# Nanobody design against an aldehyde-activating protein

The target is an aldehyde-activating protein from Pseudomonadota, possibly a single domain of it. The site combines strands, loops, a helical patch and the proline-rich C-terminal tail.

Target sequence: MNVTGGCLCKAVRFEIAAAPITARTCWCRLCQYVGAGSATVNVVFPKSAAKVTGSSAVYRCIADSGAHMNRSFCATCGTHLFSEAEERPHLLIVRAGTLDDPEIGKPEMTIWTKTAPSWACFDPALPQHEGPAPPAK

Starting nanobody: QVQLQESGGGLVQAGGSLRLSCKASGITDSIRITTWYRQAPGKERELVALISRDGDTYTVDSVKGRFTISRDNVQNTVYLEMNNLKPEDTAVYYCNAADGIDLGEYWGQGTQVTVSS

In silico complex, binder last:
Amino acid sequence: MNVTGGCLCKAVRFEIAAAPITARTCWCRLCQYVGAGSATVNVVFPKSAAKVTGSSAVYRCIADSGAHMNRSFCATCGTHLFSEAEERPHLLIVRAGTLDDPEIGKPEMTIWTKTAPSWACFDPALPQHEGPAPPAK
Amino acid sequence: QVQLQESGGGLVQAGGSLRLSCKASGITDSIRITTWYRQAPGKERELVALISRDGDTYTVDSVKGRFTISRDNVQNTVYLEMNNLKPEDTAVYYCNAADGIDLGEYWGQGTQVTVSS
């Protein structure tokens, strides 16, 4: 599978030679800042399968989980593209809106619902978690 | 959580064939992508082929048409069928699994493939 996408102005482009590991709608507060009044749909890929062309700006922050996050966005058009946790360097998280085919980013669950605003709408067919996804059994 | 065991490597003459196996044990139904990598002496580890839970496959151009990745869900085993082997295919081949729940990454210990000219 070859997934493609990039920022609105196309200064940053990517190709990913893998299907997504998972995709999640996240309502944590940091994701709300990225989502401009909504959640962010975060699509997780193996970083080794990704090739990125062009340069993005990076905002470094600490996630609610304590992870050291690098959040990449296009300095020209403002599109938020990626996040990467330093603790999980094998993963690249891609914003679903940057995918050329947005159907690839279909979420499998909704997380951090406890910080969603009261007017948020959730897909009732998907599992919901008040915080992060629970660990594997 | 997930343990991977590679097998099927060995010494083969150029033009020959081998089938590598990657057997998974533990919490295997959470695996979303299984990938074969290889690392030749003095080189960086490189992706060779991958297979998703849904059966989508990808194979890098350098081995396309010669290598085929497949999965047996009953045996929890991913195979790499390698045909028309060339000396440049000589490497340690590693199996990798990506988990869709805890987002972990799991590696086997590797299996040596040596192709003599």

All structures and binding effects here come from computation, not from experiments. Numbering is sequential along each chain, with no antibody scheme. Every mutation is in the nanobody, and each variant is built on and compared with the reference, the best design so far.

## CDR3 and CDR2 at the strands and loops

L103W changes a CDR3 leucine that packs against target R88 and L91 and hydrogen-bonds through its backbone to H90. Predicted affinity is far lower. The variant has no reliable pose; tryptophan may be too bulky here.

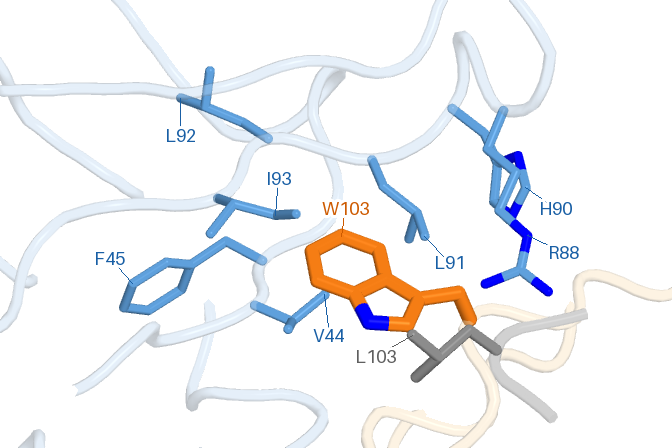
L103W overlaid on the reference pose near target V44, R88, H90 and L91, with the old side chain gray, the new one orange and target residues blue. Each close-up shows one of several predicted models, with close polar atoms joined by dashes; the text goes by what most predictions agree on, which may be fewer bonds.

S52N replaces a CDR2 serine that only grazes target A19. It ranks worse, and its placement is uncertain. So faint a contact explains little, though asparagine may need more room.

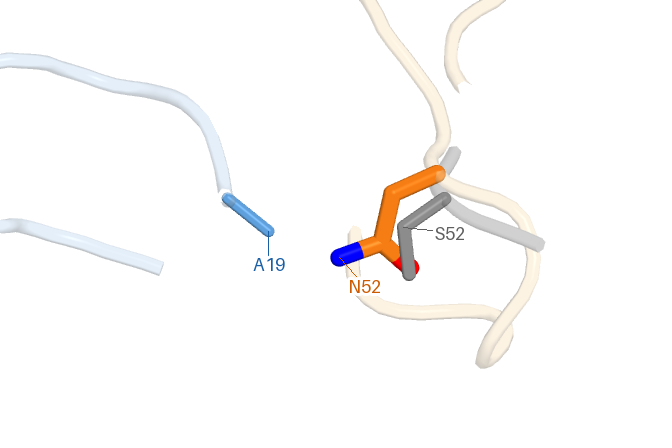
S52N beside target A19.

A98G + L103R alters two CDR3 residues: the alanine against target I21 and the leucine against R88 and L91. The pair is predicted to destabilize the complex greatly. No dependable pose emerges. Lost nonpolar packing or a positive charge near R88 could be responsible, but the effects cannot be separated.

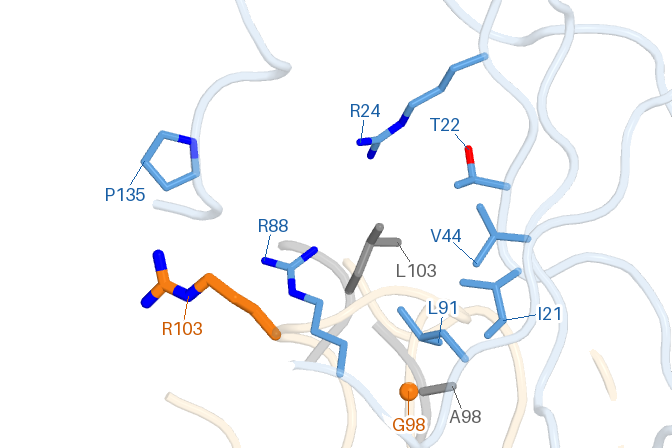
A98G + L103R overlaid on the reference pose near target I21, R88 and L91.

## CDR1 at target I21 and E108

R32Q replaces an arginine that packs on target I21, hydrogen-bonds to its backbone and forms a salt bridge with E108. The variant ranks far worse. It cannot be placed with confidence, plausibly because glutamine is shorter and has no charge to pair with E108.

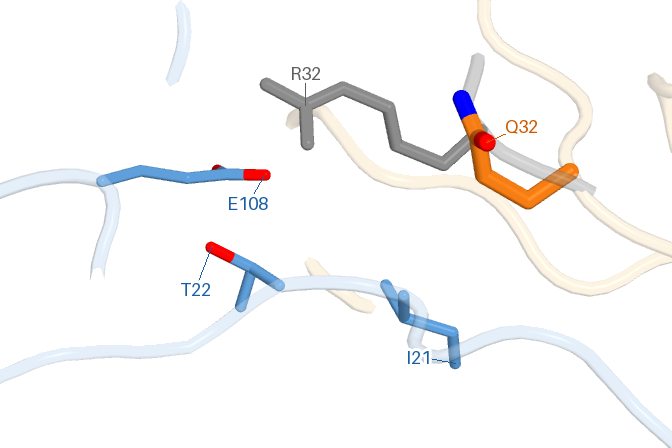
R32Q with target I21, T22 and E108.

R32Y puts an aromatic ring in place of the same contacts with I21 and E108. Predicted affinity is much lower, again without a trustworthy pose. Both replacements suggest that arginine's charge and flexible reach matter more than polarity or bulk alone.

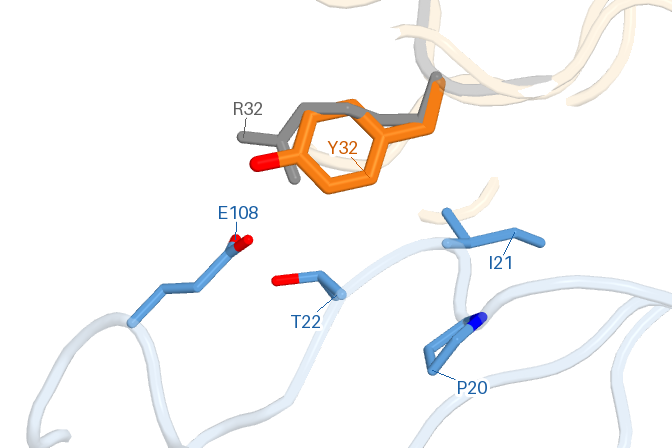
R32Y overlaid on the reference pose near target I21 and E108.

## CDR2 at target A17

Y58S shrinks a tyrosine that rests on target A17. It ranks better and becomes the reference. Serine still touches A17, and nanobody D56 now packs on target M1, so the smaller side chain may let CDR2 settle closer.

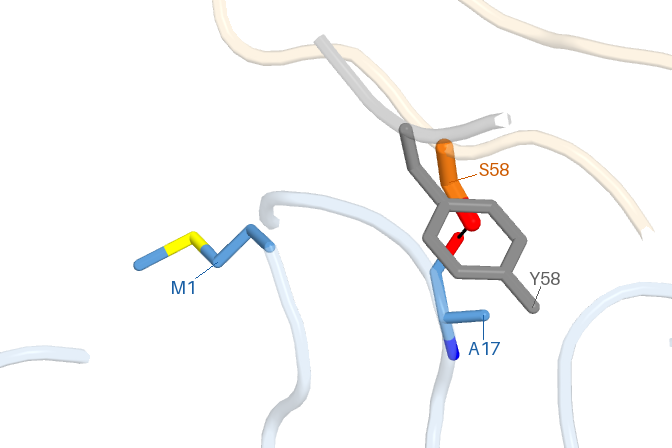
Y58S with target M1 and A17.

## CDR3 at the tail and target L91

D102L replaces an aspartate that, in this reference, lies against target A136. Predicted affinity is about the same, and the reference stays. Leucine packs on P135 and its backbone hydrogen-bonds to R88, apparently an even trade.

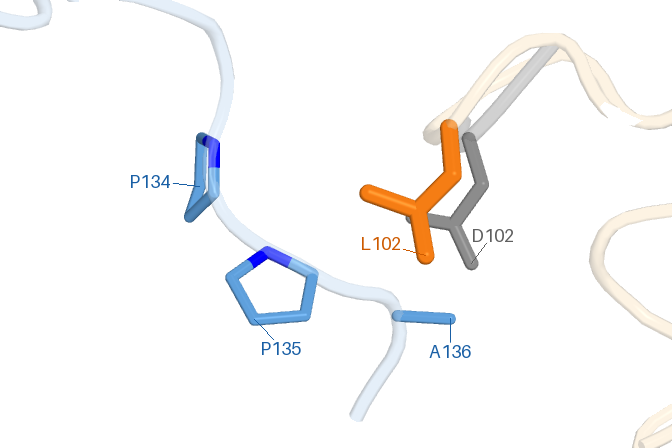
D102L with target P134, P135 and A136.

D102Y swaps the same aspartate, beside A136, for an aromatic residue. It is predicted to stabilize the complex and is carried forward. Tyrosine packs on target P134 and makes a backbone hydrogen bond to R88, while nanobody I101 loses touch with A136. Leucine makes that bond too, so the gain may come from the aromatic ring, a good partner for proline.

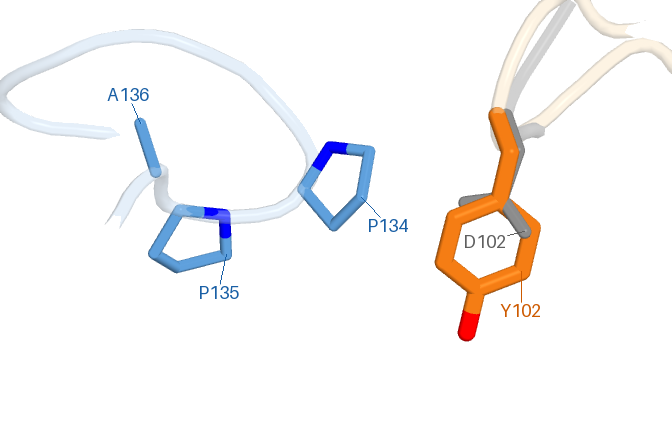
D102Y with target P134, P135 and A136.

L103D introduces a negative charge where leucine meets target R88, H90 and L91. It ranks far worse, leaving the pose unresolved. Despite the nearby arginine, aspartate probably pays heavily to shed water beside L91.

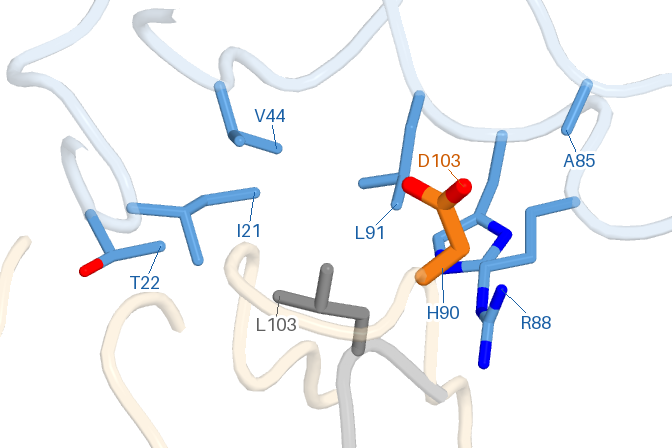
L103D overlaid on the reference pose near target V44, R88, H90 and L91.

## Around the target's N-terminal segment

T57M lengthens a CDR2 threonine that brushes target M1. The ranking is essentially unchanged, so the mutation is not kept. Methionine hardly reaches M1 either. Nanobody D56 gains a hydrogen bond to the M1 backbone and packing on A19, without evident benefit.

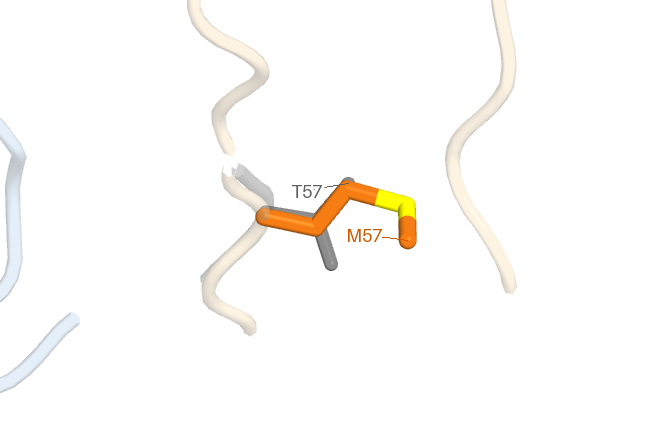
T57M, with no target residue close enough to be drawn.

I33L + L50I exchanges isomers in CDR1, against target I21 and P46, and in CDR2, against A18. Predicted affinity holds level, and the reference stands. Both residues keep their partners, suggesting some tolerance for altered branching.

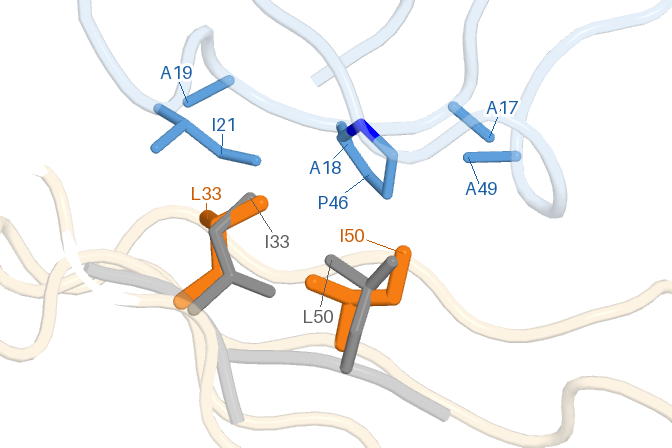
I33L + L50I with target A18, I21 and P46.

## CDR3 at target H90 and L91

L103V shortens the leucine that contacts target R88, H90 and L91 while staying nonpolar. It is predicted to destabilize the complex severely, and no convincing pose results. With larger, charged and smaller replacements all faring poorly, this position appears to need leucine's shape as well as its hydrophobicity.

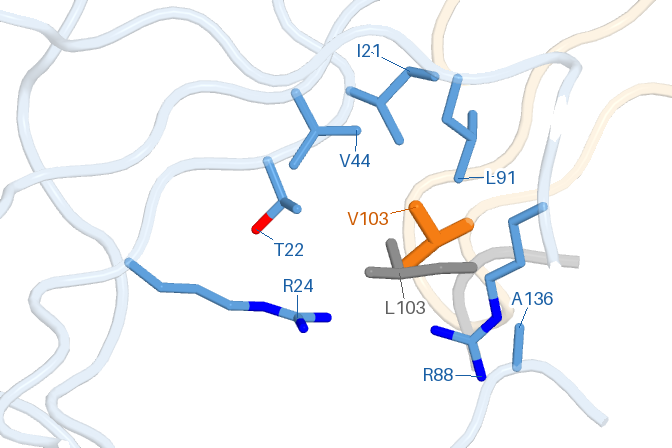
L103V overlaid on the reference pose near target V44, R88 and L91.

A98I + E105Q enlarges the alanine on target I21 and neutralizes a glutamate packed on H90. Predicted affinity is higher, making this the reference. Isoleucine reaches H90 and L91 as well as I21, and glutamine stays on H90. Nanobody D56 gains a hydrogen bond to the target M1 backbone, and Y102 adds packing on P135 and A136. Fuller nonpolar packing is a plausible cause, but neither mutation is tested alone.

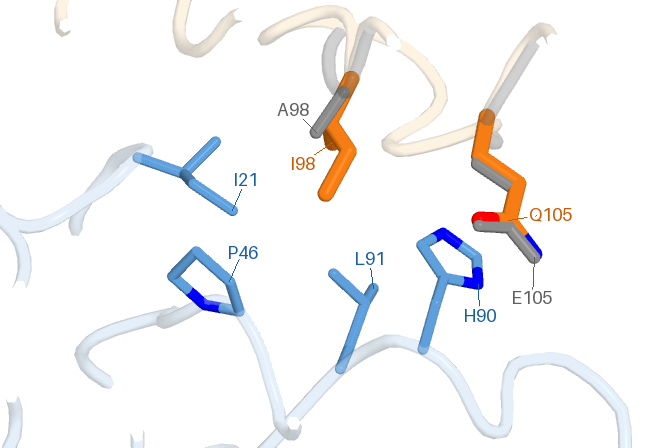
A98I + E105Q with target I21, H90 and L91.

## CDR1 at target P46 and CDR3 at R24

I33L, now alone, changes the isoleucine against target I21 and P46. It ranks about the same and is not adopted. Leucine keeps both partners, so either isomer seems to fit. Nanobody L47 loses contact with target S48, and Y102 with P135 and A136, at no clear cost.

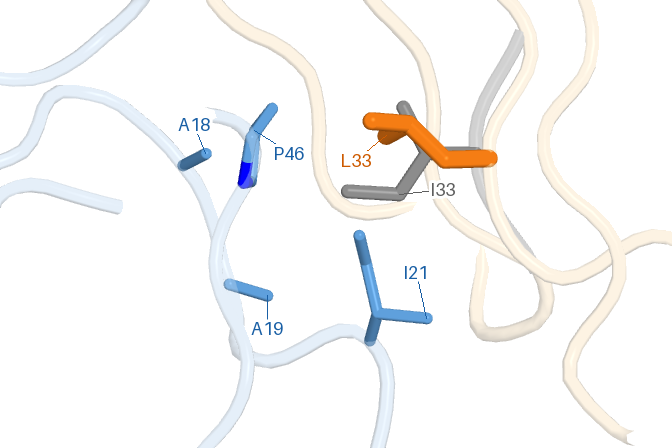
I33L with target I21 and P46.

I101L changes a residue whose backbone hydrogen-bonds to target R24. It is predicted to leave the complex about as stable, and the reference is retained. Leucine preserves the bond and adds packing on P134. The main chain probably matters more here than the choice of isomer.

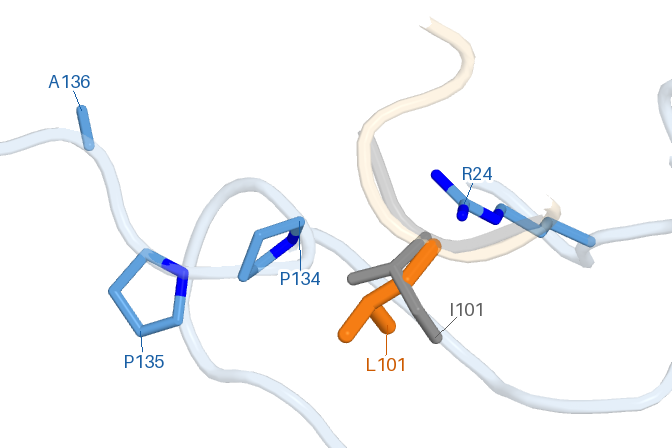
I101L with target R24 and P134.

## What the target wants

The best design carries Y58S + A98I + D102Y + E105Q. It ranks far better than the starting nanobody, and its modelled interface is confident.

Final nanobody: QVQLQESGGGLVQAGGSLRLSCKASGITDSIRITTWYRQAPGKERELVALISRDGDTSTVDSVKGRFTISRDNVQNTVYLEMNNLKPEDTAVYYCNAIDGIYLGQYWGQGTQVTVSS

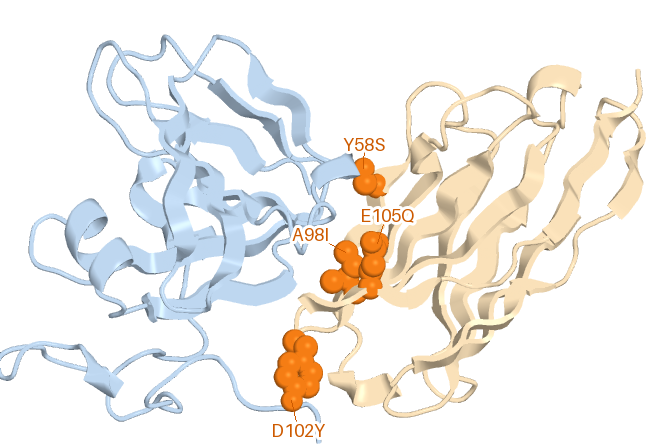
The final complex, with the target pale blue, the nanobody pale orange and side chains that differ from the start as orange spheres.

The predictions favor keeping nanobody R32, which pairs with target E108 and holds I21, and L103, which finally packs on target V44 and L91 and bonds through its backbone to H90. Nearby, they favor I98 together with Q105, covering target I21, H90 and L91. Tyrosine suits position 102, lying along target P134 to A136 and hydrogen-bonding to the A136 backbone. Small, polar serine suits position 58, where it bonds to the target A17 backbone.

In support, nanobody G100 and I101 offer backbone hydrogen bonds to target R24, D56 engages M1, and framework Y37 and L47 meet the helix at S48 and A49. Leucine or isoleucine serves at 33, 50 and 101, though 50 is varied only alongside 33.

The predictions argue against uncharged replacements for R32, asparagine at 52, and bulkier, shorter or charged replacements for L103.